# Editing a helical minibinder against an Actinomycetes methyltransferase

The starting design is a helical minibinder of 66 residues. Its target is a methyltransferase from Actinomycetes, possibly a single domain of that protein, and at the outset the model cannot say with confidence where the binder sits on it. Nothing here is measured: every structure and outcome comes from structure prediction.

Target sequence: MFDRFGYEIGCWDLARFRQRAPQDTFAAQNLQWTLLPDVWPGNAVATGLFTSWLPYDEADSFLEVGCGAGVTAVTAALRGCSRVCALDISPAAARNTRLNAARHGVDASMTVLTSDLFSGLGQSDRFDLIYWNSPYAEAPADHRYETPLEYAVFDADYAMHRRYFADAPRHMTDGARLFLGFSETIGNSGRLGELAAEAGFTASVYRREVFSVALDVPGLPASDGETELDYVLYEFRQA

Starting binder: MDQKEILQAVQDAESGAEDIEKLIEKIEEMIKELKENPTENSELYIDLLEQALQQLKQEQEAEEEE

Backbone model:
Amino acid sequence: MFDRFGYEIGCWDLARFRQRAPQDTFAAQNLQWTLLPDVWPGNAVATGLFTSWLPYDEADSFLEVGCGAGVTAVTAALRGCSRVCALDISPAAARNTRLNAARHGVDASMTVLTSDLFSGLGQSDRFDLIYWNSPYAEAPADHRYETPLEYAVFDADYAMHRRYFADAPRHMTDGARLFLGFSETIGNSGRLGELAAEAGFTASVYRREVFSVALDVPGLPASDGETELDYVLYEFRQA
Amino acid sequence: MDQKEILQAVQDAESGAEDIEKLIEKIEEMIKELKENPTENSELYIDLLEQALQQLKQEQEAEEEE
């Protein structure tokens, strides 16, 4: 059975994003970024933490799955990765990332593709550092994706997570490092570990931060207290 | 300054504050305090608050151009 707690947080996040006042730009990583309609820039705390934590200095090539507005992929190029590939299932997100690559002067080192996970890559495309800030919330197996934004929040039956682990090895160089941005509070970490193990990976925590937040989420018990929320960057190694 | 206050201010900015000028002033004070009394995650919190501040100033500017 899927994790109802995380699913309801995911619904709440999506609803709140849809109610935000329009904005054409946003600040992150001490830079300004273009934001196109129907592109979710991601949770600012999660994006900020994960982008800051990734070990770019040890990689010549970087691949991001689910690039959104492009903050992490563009940052990888700015931090010296000589070849960066950014993938998103949303054509609007891919276009947004291209705009931000050009805005920050790194478009010559970046390839941006509309892609269902790895599907847009060639069979010989391999990377030193692979990263996905995944949709944390598990959704029911029969979940119907009605807008591109839902792919940023939900994964029905964790089917996209299963495919990530199954397909990543063909795109890893020798000594490549595989990462996933996640939340154990929102996501089903037990299920995640099982899916990684099915593909021959063992998971370890690379970095984690824990926060206390006051949440008022419809569909969950009301609380006058605080809820613990985490963001974790997992690393996965093959056996 | 605790993490709850920071996240609440970011949340208020995202939901369209009733008094934009007052929230701007509050966030500016929070940023100043974090710069003067840095903690382990101050850079991240400042980034969050500056993102919220930019959102609010864009909303204020749009209202004035009407």

Each mutant carries one edit to the template, meaning the best design so far, and is compared with it. The starting design is the first template.

## 1. Q51M

What happens when Q51, in the binder's third helix, becomes methionine? The edit is expected to hurt. It trades a polar amide for a flexible, hydrophobic chain, but neither version has a reliable placement on the target, so contacts cannot explain the loss.

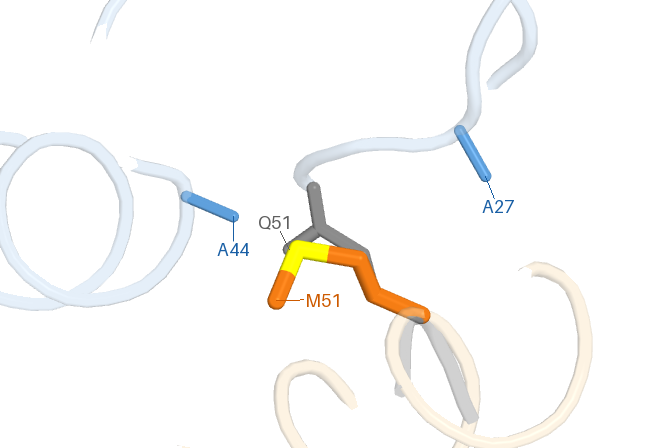
Q51M near target A27 and A44, with the old binder laid onto the new pose, the old side chain gray, the new one orange and target residues blue. Throughout, dashed lines are the polar contacts of just the one model drawn; a bond that most other predictions lack is treated as absent in the text.

## 2. E14K

Does reversing a charge in the binder's first helix matter? E14K gives a predicted loss. Lysine puts a positive charge in place of a negative one, though with both poses uncertain, no particular repulsion can be blamed.

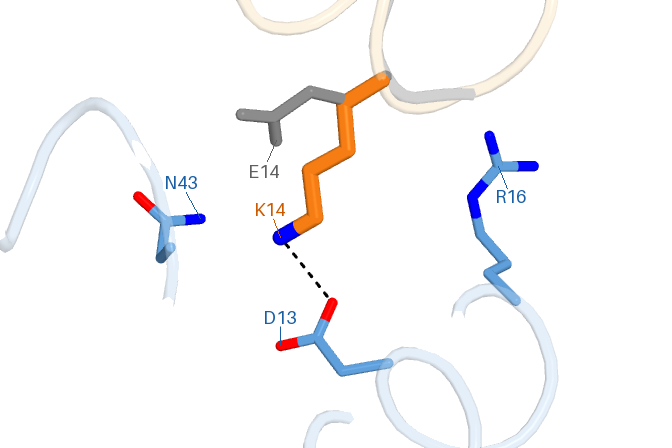
E14K near target D13, R16 and N43, with the old binder laid onto the new pose.

## 3. Q55L

How does leucine fare at position 55, in the third helix? The modelled interface deteriorates with Q55L. Leucine suits a helix but gives up glutamine's ability to hydrogen-bond. Whether that is the cause is unclear, since the binder still finds no definite site.

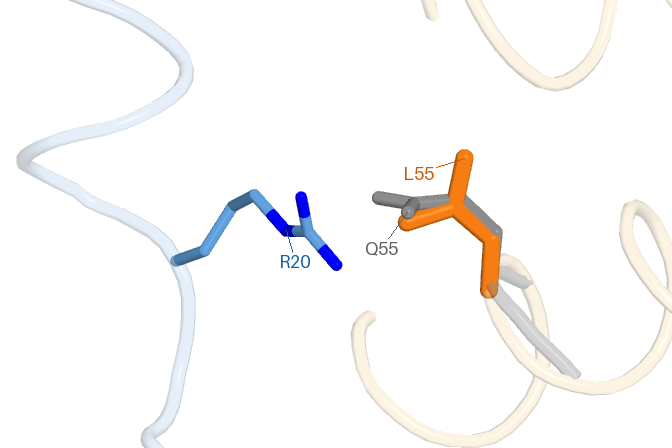
Q55L near target R20, with the old binder laid onto the new pose.

## 4. Q54E

What if the neighbouring glutamine becomes an acid? Q54E is expected to hurt. Glutamate keeps the shape of the side chain, adds a charge and removes a hydrogen-bond donor. The docking remains too uncertain to show which difference matters.

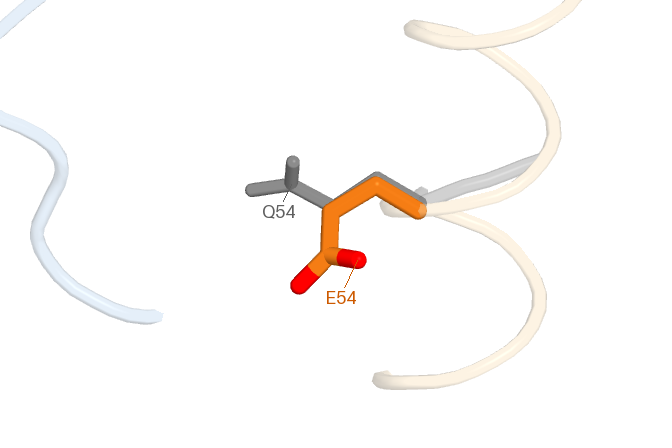
Q54E with the old binder laid onto the new pose and no target residue close enough to draw.

## 5. Q11E

What does the same swap do in the first helix? Q11E leaves the prediction essentially unchanged, and the template stays. Since neither design settles on the target, this says little about what position 11 would prefer within an interface.

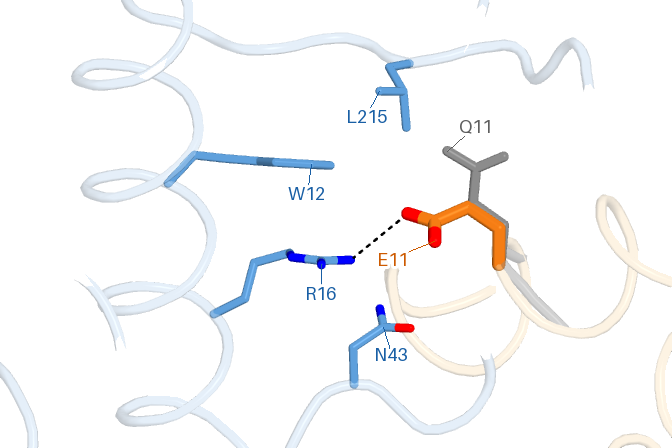
Q11E near target W12, R16, N43 and L215, with the old binder laid onto the new pose.

## 6. Q55E

How does a negative charge do at position 55? The result of Q55E is a predicted loss. Like leucine, glutamate has no side-chain hydrogen-bond donor at neutral pH, but there is still no dependable pose in which to check that explanation.

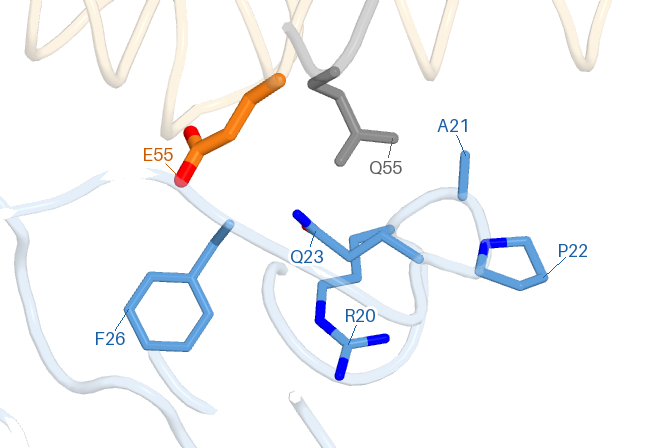
Q55E near target R20, A21, P22, Q23 and F26.

## 7. Q3G

What follows from putting glycine near the start of the first helix? With Q3G the modelled interface deteriorates. Glycine tends to loosen helices, which may contribute, but the placement is unresolved and contacts offer no answer.

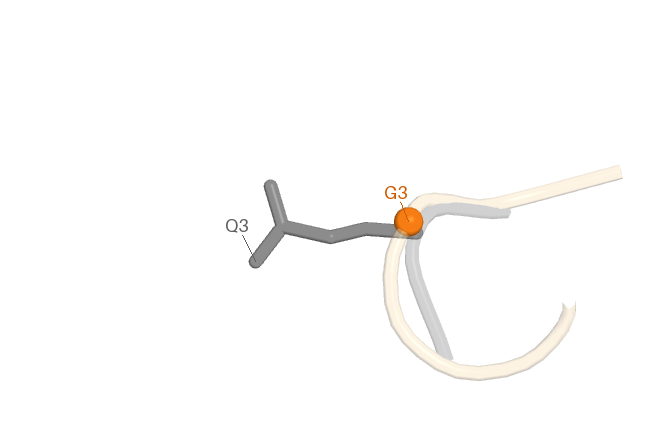
Q3G with the old binder laid onto the new pose and no target residue close enough to draw.

## 8. Q55R

How does a positive charge do at position 55? Q55R brings a large predicted gain and becomes the template. The binder, previously without a clear site, now docks convincingly. Its R55 lies against R20 and Q23 in a target loop and hydrogen-bonds to Q23.

Charge attraction does not explain this contact, because target R20 is also positive. More plausibly, arginine combines reach, a flat surface for packing and hydrogen-bond donors in a way that glutamine, leucine and glutamate cannot.

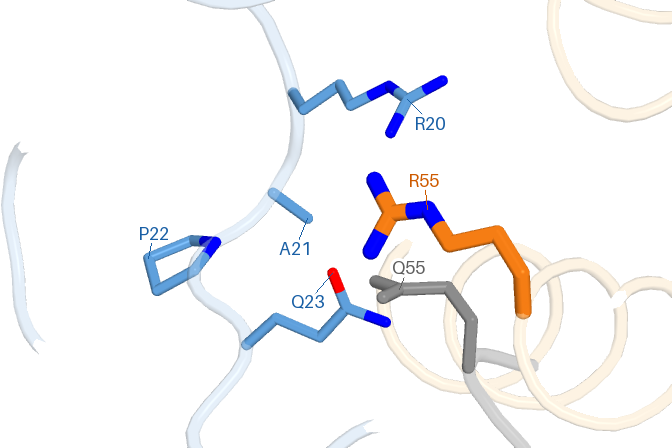
Q55R near target R20, A21, P22 and Q23.

## 9. Q51Y

What does an aromatic ring do at position 51 of the new template? Q51Y is expected to hurt badly. Binder Q51 rests against target A27 and A28, on a strand, and A44, on a helix. With tyrosine, the model loses its confidence in the docking. Alanines let a partner helix approach closely, so a bulky ring probably has too little room.

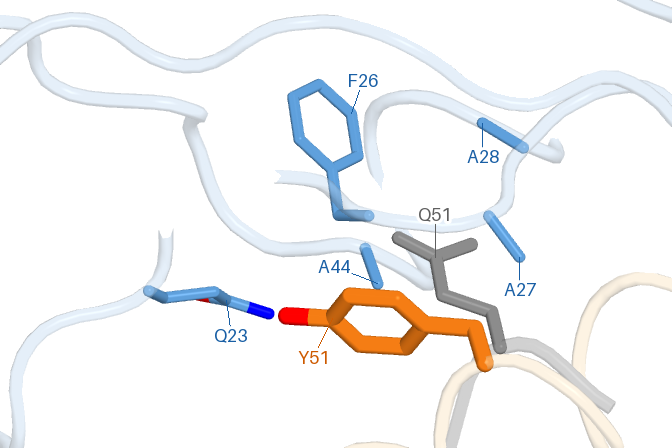
Q51Y near target Q23, F26, A27, A28 and A44.

## 10. Q54L

How does a hydrophobic side chain fare at position 54? The modelled interface deteriorates sharply with Q54L. Binder Q54 touches target A27 and hydrogen-bonds to target Q32, whereas the leucine mutant has no secure placement. Leucine cannot make that bond. Glutamate also fared worse here, albeit in an undocked design, which suggests a preference for the neutral amide.

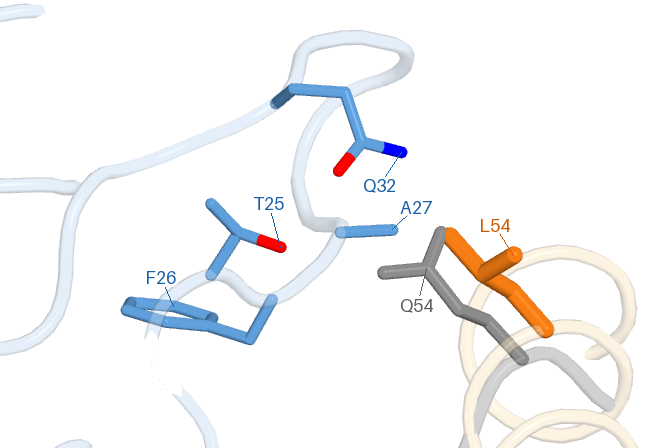
Q54L near target T25, F26, A27 and Q32.

## 11. D47S

What happens when D47, in the third helix, shrinks to serine? D47S produces a large predicted loss. The aspartate nestles against the target loop at Q29 and N30 and hydrogen-bonds to their backbone. With serine, the pose becomes uncertain. A carboxylate is a good acceptor for backbone NH groups, and a short, neutral hydroxyl is probably a poor substitute.

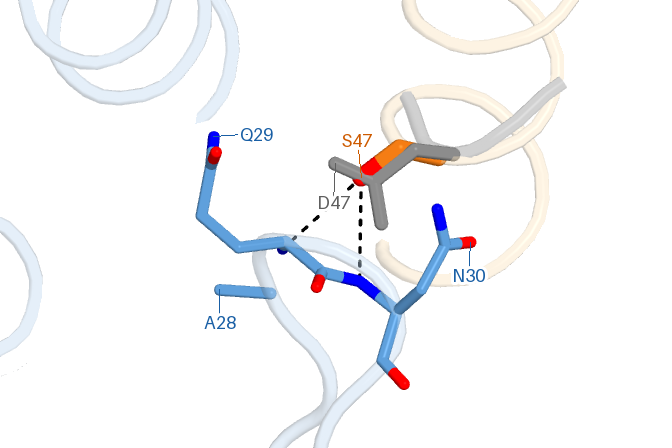
D47S near target A28, Q29 and N30.

## 12. Q11F

What does an aromatic ring do at position 11? Q11F is expected to help, and it is carried forward. Binder Q11 hydrogen-bonds to target N43 and Y231 while lying against F211, V213 and L229. Phenylalanine gives up those bonds, keeps the hydrophobic neighbours and also reaches target L215. Covering this nonpolar patch appears to be worth more than the polar contacts.

Elsewhere, binder K4 gains a hydrogen bond to the backbone of target V210, and binder R55 stops packing against Q23.

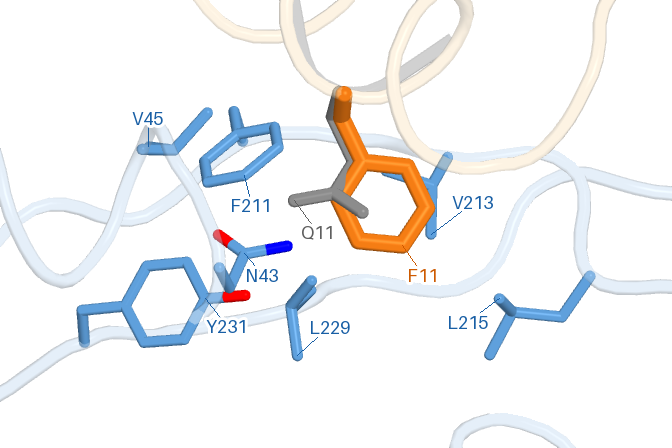
Q11F among target N43, V45, F211, V213, L215, L229 and Y231.

## 13. F11L

How does leucine compare with phenylalanine there? F11L gives a steep predicted loss. The ring spans target F211, V213, L215 and L229, while the leucine version cannot be placed reliably. Hydrophobicity alone seems insufficient, since even glutamine supported a pose. Leucine may lose out by offering neither the broad face of the ring nor the hydrogen bonds of the amide.

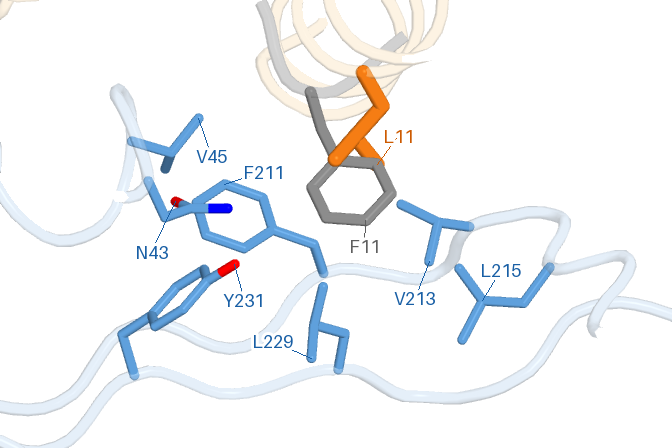
F11L among target N43, V45, F211, V213, L215, L229 and Y231.

## 14. L48R

What comes of replacing L48, in the third helix, with arginine? The modelled interface deteriorates severely with L48R. Binder L48 only grazes A44, V45 and G48 on a target helix, yet the mutant has no clear docking. That small, nonpolar surface probably offers neither space for a long side chain nor a partner for its charge. A lightly contacting position can still be sensitive.

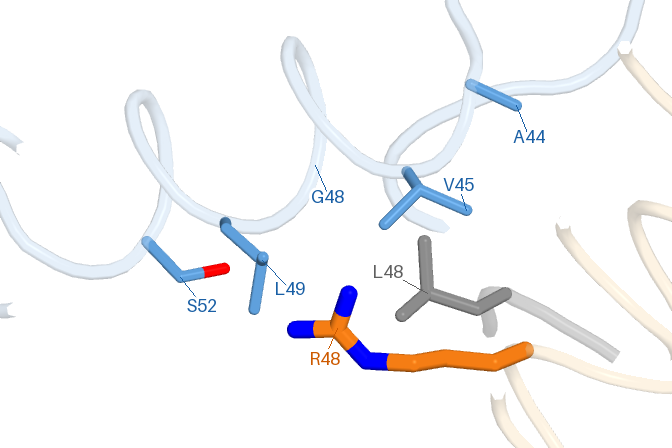
L48R near target A44, V45, G48, L49 and S52.

## 15. Q51G

What if position 51 has no side chain at all? Q51G yields a predicted gain and becomes the template. Glutamine leans on target A27, A28 and A44, while glycine merely brushes A27. New contacts appear elsewhere: the backbone of binder A13 hydrogen-bonds to target R20, and binder E59 forms a salt bridge with that same arginine.

Removing bulk may let the binder settle into a better fit, outweighing glycine's usual cost in a helix. This reading agrees with the loss for tyrosine and, more tentatively, with that for methionine in the undocked design.

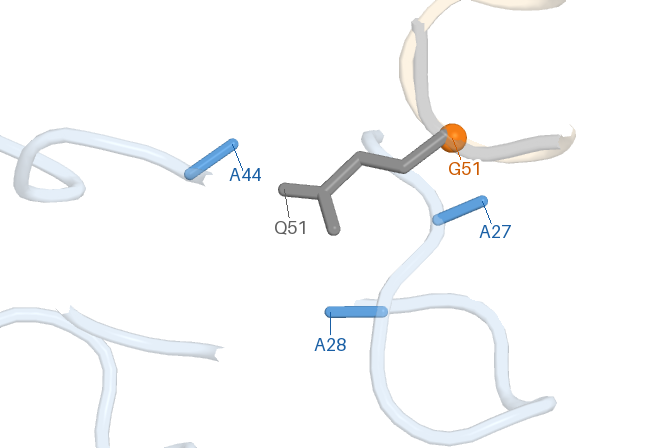
Q51G near target A27, A28 and A44.

## The resulting design

The best design combines Q55R, Q11F and Q51G. Its modelled interface is confident and far better than that of the start.

Final binder: MDQKEILQAVFDAESGAEDIEKLIEKIEEMIKELKENPTENSELYIDLLEGALQRLKQEQEAEEEE

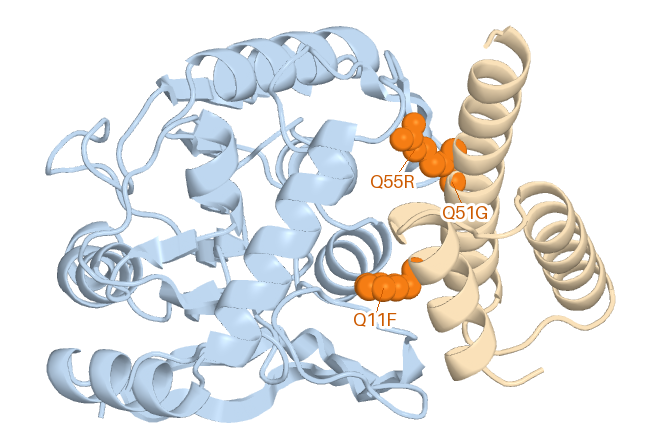
The whole final complex, with the target pale blue, the binder pale orange and the changes Q11F, Q51G and Q55R marked by orange spheres.

## What this target wants from a binder

The predictions favor a binder that engages the target through its first and third helices. On the first, they favor an aromatic ring at position 11 over the target's F211, V213, L215 and L229. Binder K4 and L7 add packing on F211, and Q8 hydrogen-bonds to target S212 and E226, although these positions are untested.

On the third helix, they favor aspartate at 47 for the backbone of target Q29 and N30, glutamine at 54 for target Q32, and arginine at 55 against target R20 and Q23. Target R20 also binds the backbone of binder A13 and E14 in the model and pairs with E59. Where the helix passes small target residues, the preference is for glycine at 51 and for leucine over arginine at 48.

The predictions argue against bulk at 51, a long charged side chain at 48, serine at 47, and leucine at 11 or 54. The losses seen before the binder docks, including E14K and Q3G, are weaker guides to this surface.